Student: A phenylalanine sits among the helical residues of this site, with tyrosines and lysines for company. The target is the flagellar protein FliJ from Methylophilaceae: MTAQSLVLVTLTELAGKEADQAAEKLVALNKLLEDAQVKLNMLTEYRNDYMAKLARDLETGMDAQSYQNFQSFIRKLDQAVGGQQESVELARNRVSAQRIVWQECQKKKLSYEVLAERSEKKAHQQEQKRDQKLMDEHAMRSSRQPGRG

The starting design is a 63-residue minibinder: MKEERRKRFIRLMKLLYEVLYRFSVRKGGVSDEALKREFAQLYRQGEAFVESEEREEEEEEEE

Co-folded model of the target and the binder:
Amino acid sequence: MTAQSLVLVTLTELAGKEADQAAEKLVALNKLLEDAQVKLNMLTEYRNDYMAKLARDLETGMDAQSYQNFQSFIRKLDQAVGGQQESVELARNRVSAQRIVWQECQKKKLSYEVLAERSEKKAHQQEQKRDQKLMDEHAMRSSRQPGRG
Amino acid sequence: MKEERRKRFIRLMKLLYEVLYRFSVRKGGVSDEALKREFAQLYRQGEAFVESEEREEEEEEEE
């Protein structure tokens, strides 16, 4: 293994660690996005339930104070849904940005791997030529020089 | 059914408090005390929904 090949293997290992760290962060960010989405889904379902209940009560008759109380609660629930939607969008943006970071780390790792393979293949081919030349030289010596045992 | 409905309501109110705290206290400058007062009223309003649903369920079972 040449000094150049050893350097390229080391760079590949370092790029691999960077890619692994980026992947770990991406997993964590995806978990945060999933958690935020679950919260949004819960709030949205509850809002829809309250809206459906209010619609039914209006059809059967509802006093003005009860209507105002339910509307006040639904408005606050709508505010929470809006806030959580923003949280989901921020989490989604962080995942998208980190995915790009991870992709760049993978490209860097791959480029070093290609260079390392090329450097090692070249060194191996040079070693094969030397070994074949040595074996050819030994074969010629054996045919011209009777063995002494 | 009645117990599960109340558990679901409590879980949702905990979540609602968490979200409102994040956007009202941490970002909006609302004090902890102000949020707690508003939330107590909000909790009573939401509890009225649960009680109304429980009455409807009782009426349906009597049929």

How do they meet?

Tutor: That phenylalanine is the target's F73, and both binder helices reach it, the first through M13 and the second through L42 and Q45. Every structure and binding outcome here comes from computation, not measurement.

Student: What happens in the first trial, with F9M and F23L in the binder?

Tutor: The pair is predicted to impair binding. F9 grazes the target's Y46 and Y50, whereas methionine makes no lasting contact. L23 rests against the target's G83 as F23 does, and the binder's R26 gains a salt bridge to E86. Neither substitution can be singled out.

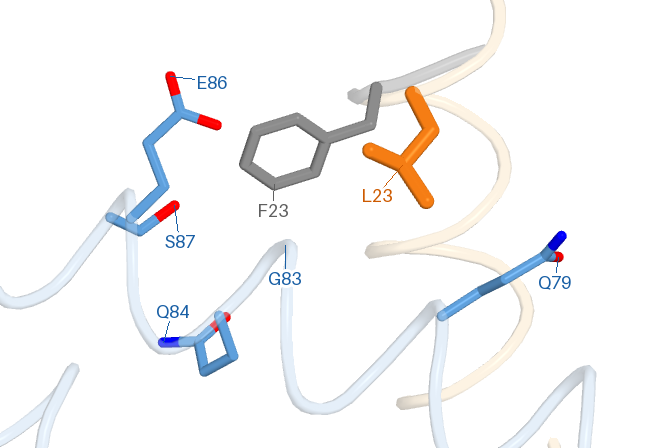
F23L near the target's Q79, G83 and E86, with the old side chain gray, the new one orange and target residues blue. Throughout, dashed lines are the polar contacts of just the one model drawn; a bond that most other predictions lack is treated as absent in the text.

Student: And R8V?

Tutor: It is predicted to diminish binding. Arginine lies against the target's Y46 and forms a salt bridge with its D49. Valine, short and uncharged, does neither, which probably explains the loss.

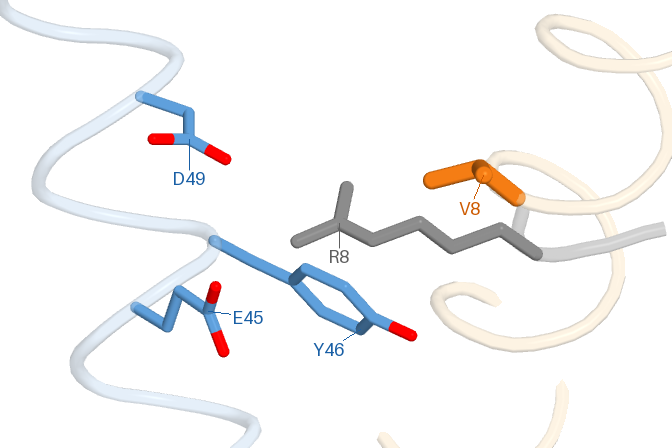
R8V beside the target's Y46 and D49.

Student: What about E18K with E38D?

Tutor: Together they are predicted to be severely damaging, and the binder cannot be placed reliably. The original glutamates pair with the target's K39 and K76. Lysine at 18 would face a like charge and aspartate at 38 has less reach, so either could contribute.

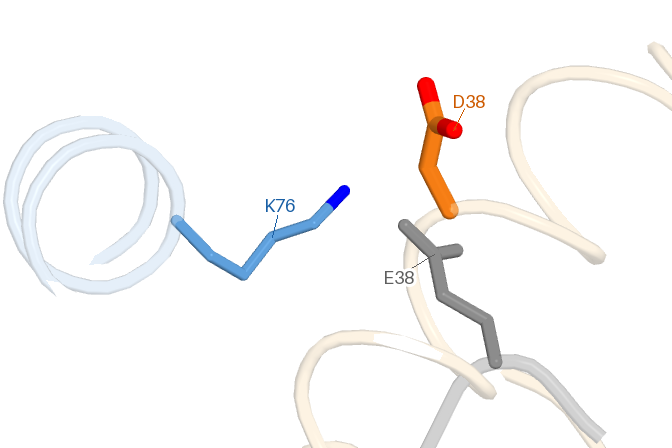
E38D by the target's K76, with the variant laid onto the earlier design's pose.

Student: How does L12E fare?

Tutor: It is predicted to destabilize the complex greatly. Glutamate still touches the target's Y46, as leucine does, but brings a negative charge near its D49, and the binder's R8 loses contact with Y46. This spot seems to need a nonpolar side chain.

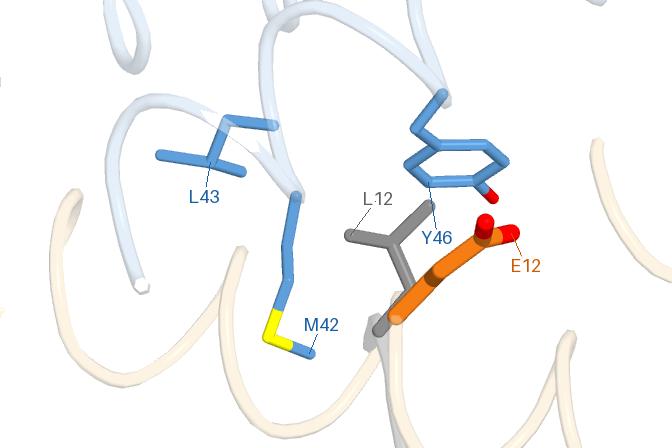
L12E near the target's M42, L43 and Y46.

Student: Suppose the binder takes L42P and F49W.

Tutor: Binding is predicted to be badly impaired, with no trustworthy arrangement of the chains. L42 normally leans on the target's F73 and K76, and F49 on its Y50, K53 and F70. Proline may disrupt the second helix, or tryptophan may crowd its neighbors.

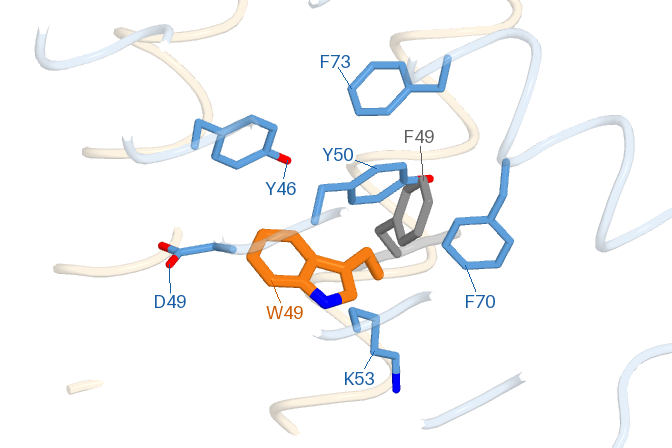
F49W among the target's Y50, K53, F70 and F73.

Student: What do L15V and L42Y do?

Tutor: They are predicted to diminish binding. V15 still meets the target's K39, M42 and L43, and Y42 still meets its F73 and K76. Elsewhere contacts shift: the binder's L16 gains L43 and F73, while R8 loses Y46, M13 loses F73 and E38 no longer lies against K76.

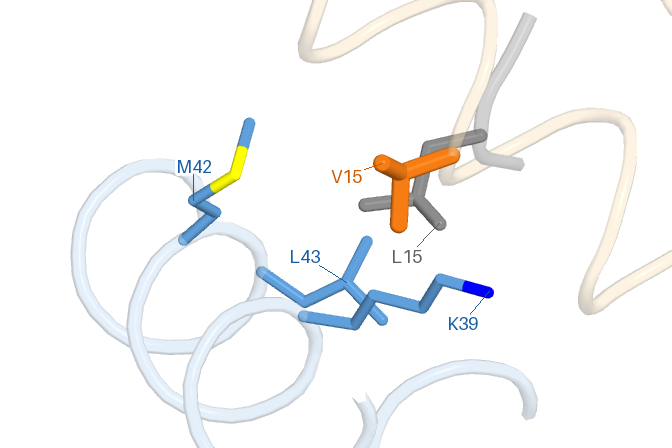
L15V against the target's K39, M42 and L43.

Student: And L42Y alone?

Tutor: That too is predicted to impair binding. Tyrosine keeps leucine's partners, but the binder's R8 and E38 again lose their close fit with Y46 and K76. The larger ring may nudge the binder out of position. It could account for the previous result, leaving L15V unresolved.

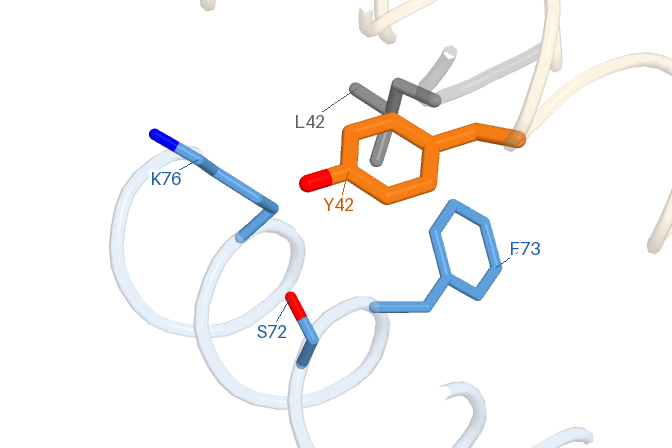
L42Y beside the target's S72, F73 and K76.

Student: What follows from V19K with E38Q?

Tutor: They are predicted to destabilize the complex severely, leaving the binder's position uncertain. Lysine puts a long, charged chain where valine sits against the target's small A80. Glutamine removes the charge that pairs with its K76. Their separate effects are unknown.

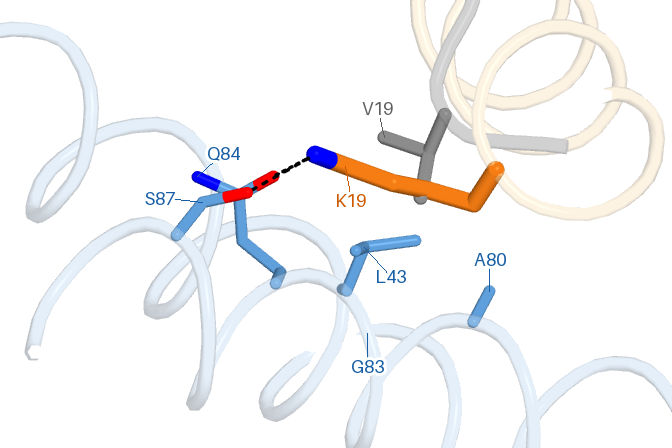
V19K near the target's L43, A80 and Q84.

Student: How about F23L with E56Q?

Tutor: This pair is predicted to be tolerated, with little change, so the starting sequence remains the working design. L23 keeps the target's G83 and adds Q79, and the binder's R26 again pairs with E86. Q56 trades a salt bridge to the target's K53 for a hydrogen bond but escapes the like charge of D57. This hints that F9M matters in the first trial, unless E56Q masks a cost here.

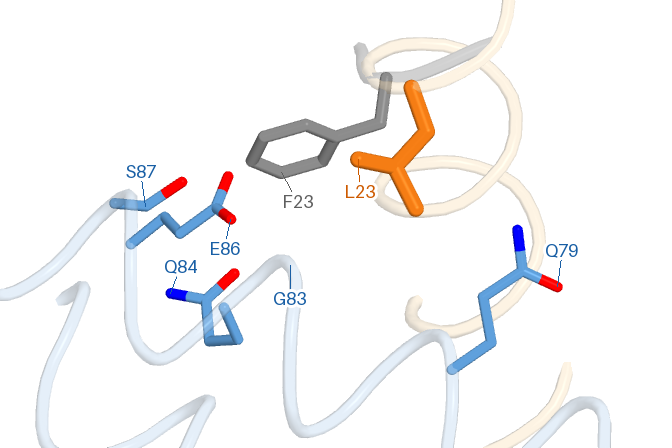
F23L by the target's Q79, G83 and E86.

Student: What does F49I do?

Tutor: It is predicted to improve binding and becomes part of the working design. Isoleucine keeps the target's Y50, K53 and F70 and adds F73. The binder's L12 also reaches F73, and Q45 gains a backbone hydrogen bond with the target's N69 and a hydrogen bond to S72. A compact, branched side chain may let the helices settle closer around the target's rings.

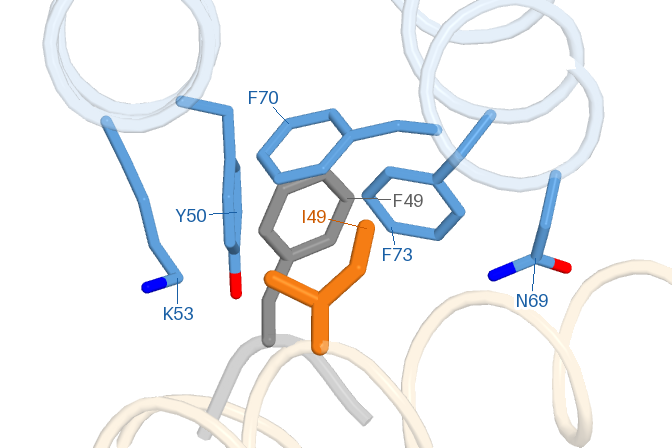
F49I among the target's Y50, K53, F70 and F73.

Student: From there, what about Q45R?

Tutor: The substitution is predicted to be damaging. Arginine touches the target's N69 and S72 but lacks glutamine's hydrogen bonds, and the binder's I49 loses K53. Its length or charge may suit this neutral polar spot poorly.

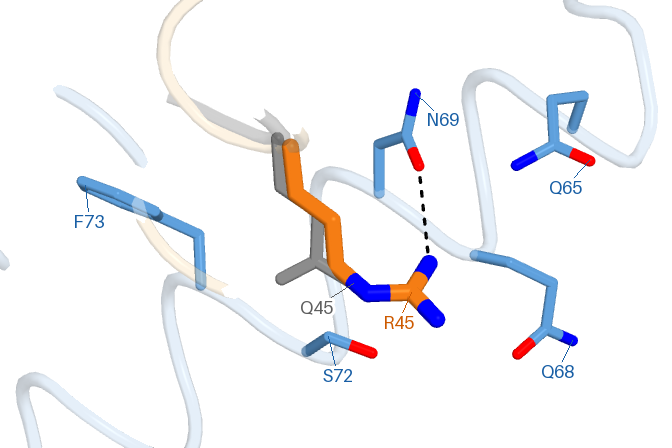
Q45R near the target's N69, S72 and F73.

Student: And F9W?

Tutor: Binding is predicted to diminish. Phenylalanine now brushes the target's Y50 and F73, while tryptophan brushes only Y50, which the binder's L12 stops touching. The bulkier ring may disturb nearby side chains, though such faint contacts explain little.

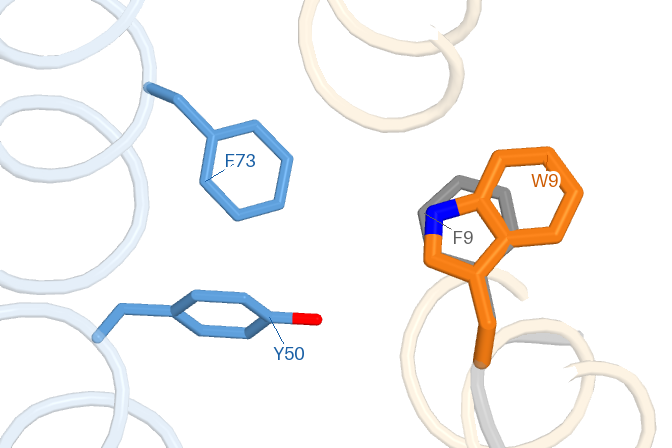
F9W by the target's Y50 and F73.

Student: What comes of L15Y with I49E?

Tutor: They are predicted to impair binding drastically, and no dependable complex emerges. Tyrosine may be too large for leucine's place against the target's K39, M42 and L43. Glutamate would put a charge among its Y50, F70 and F73. Either or both could be responsible.

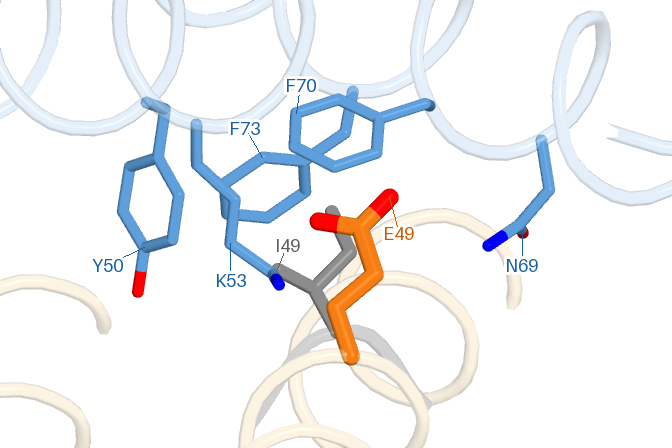
I49E near the target's Y50, F70 and F73, with the variant laid onto the earlier design's pose.

Student: What about R22P with L35F?

Tutor: The pair is predicted to boost binding, and both join the working design. Proline gives up arginine's hydrogen bond to the target's Q84 but removes a positive charge near its K39. Position 35 has no lasting target contact before or after, and the binder's E38 loses its salt bridge to K76. Relief of repulsion or a change in the binder's shape might help, but the contacts don't settle it.

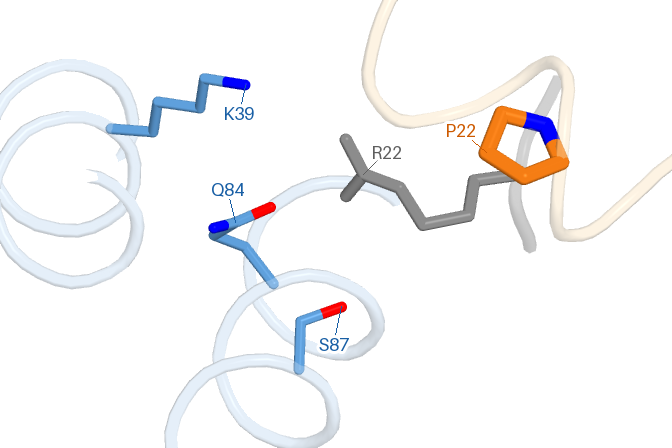
R22P near the target's K39, Q84 and S87.

Student: How do R5L and E62A fare?

Tutor: They are predicted to be neutral and are not carried forward. Neither binder position engages the target consistently, with the old side chain or the new.

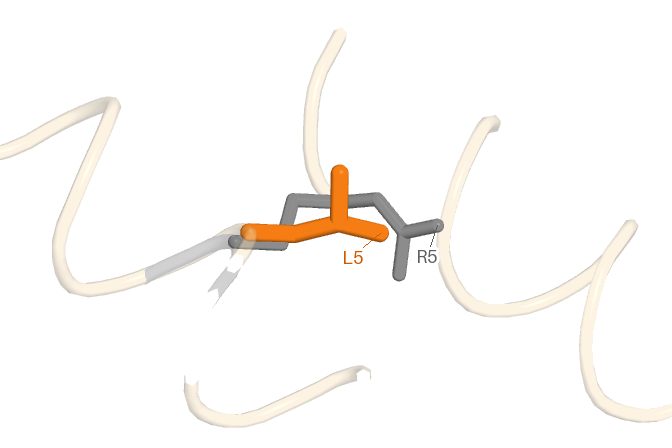
R5L, with no target residue close enough to be drawn.

Student: And K27Y with Q45I?

Tutor: Predicted binding is about the same, so the working design stays. Tyrosine drops lysine's salt bridge to the target's E86. Isoleucine loses the hydrogen bonds with N69 and S72 but touches N69 and F73. Nonpolar contact may compensate, so those polar links appear replaceable.

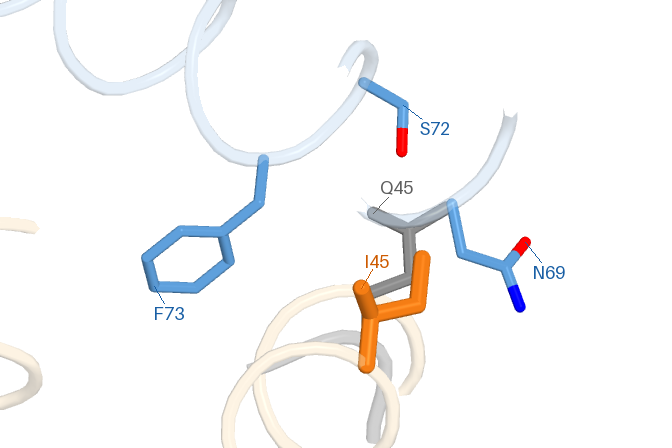
Q45I beside the target's N69, S72 and F73.

Student: Which design comes out best overall?

Tutor: The one carrying R22P, L35F and F49I, which has a confidently modelled interface and is predicted to bind far better than the start: MKEERRKRFIRLMKLLYEVLYPFSVRKGGVSDEAFKREFAQLYRQGEAIVESEEREEEEEEEE

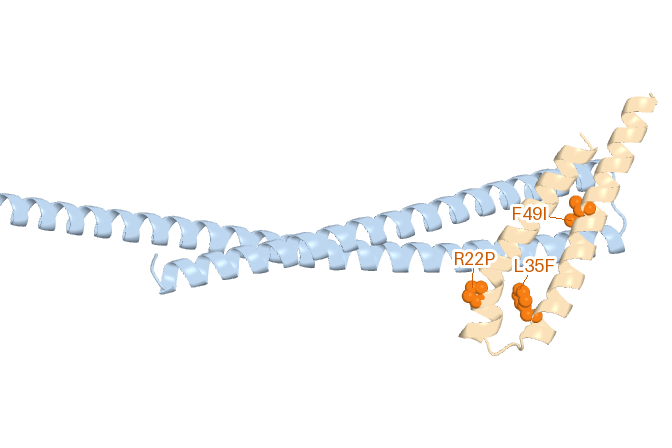
The final complex, with the target pale blue, the binder pale orange and side chains that differ from the start as orange spheres.

Student: So what does this target want from a binder?

Tutor: The predictions favor nonpolar side chains of moderate size around the target's Y46, Y50, F70 and F73, supplied by the binder's L12, M13, L16, L42 and I49. Isoleucine is preferred to phenylalanine at 49, and leucine to tyrosine at 42. The binder's L15 and V19 extend that surface toward the target's M42, L43 and A80.

Around it, they favor arginine at binder position 8, serving both Y46 and D49, and phenylalanine at 9. E18 complements the target's K39, though it is never changed alone. Glutamine suits position 45, and isoleucine may too.

They disfavor a negative charge at 12, tryptophan at 9 and arginine at 45. Charges at 19 or 49 and proline at 42 are also suspect, on the evidence of paired substitutions only.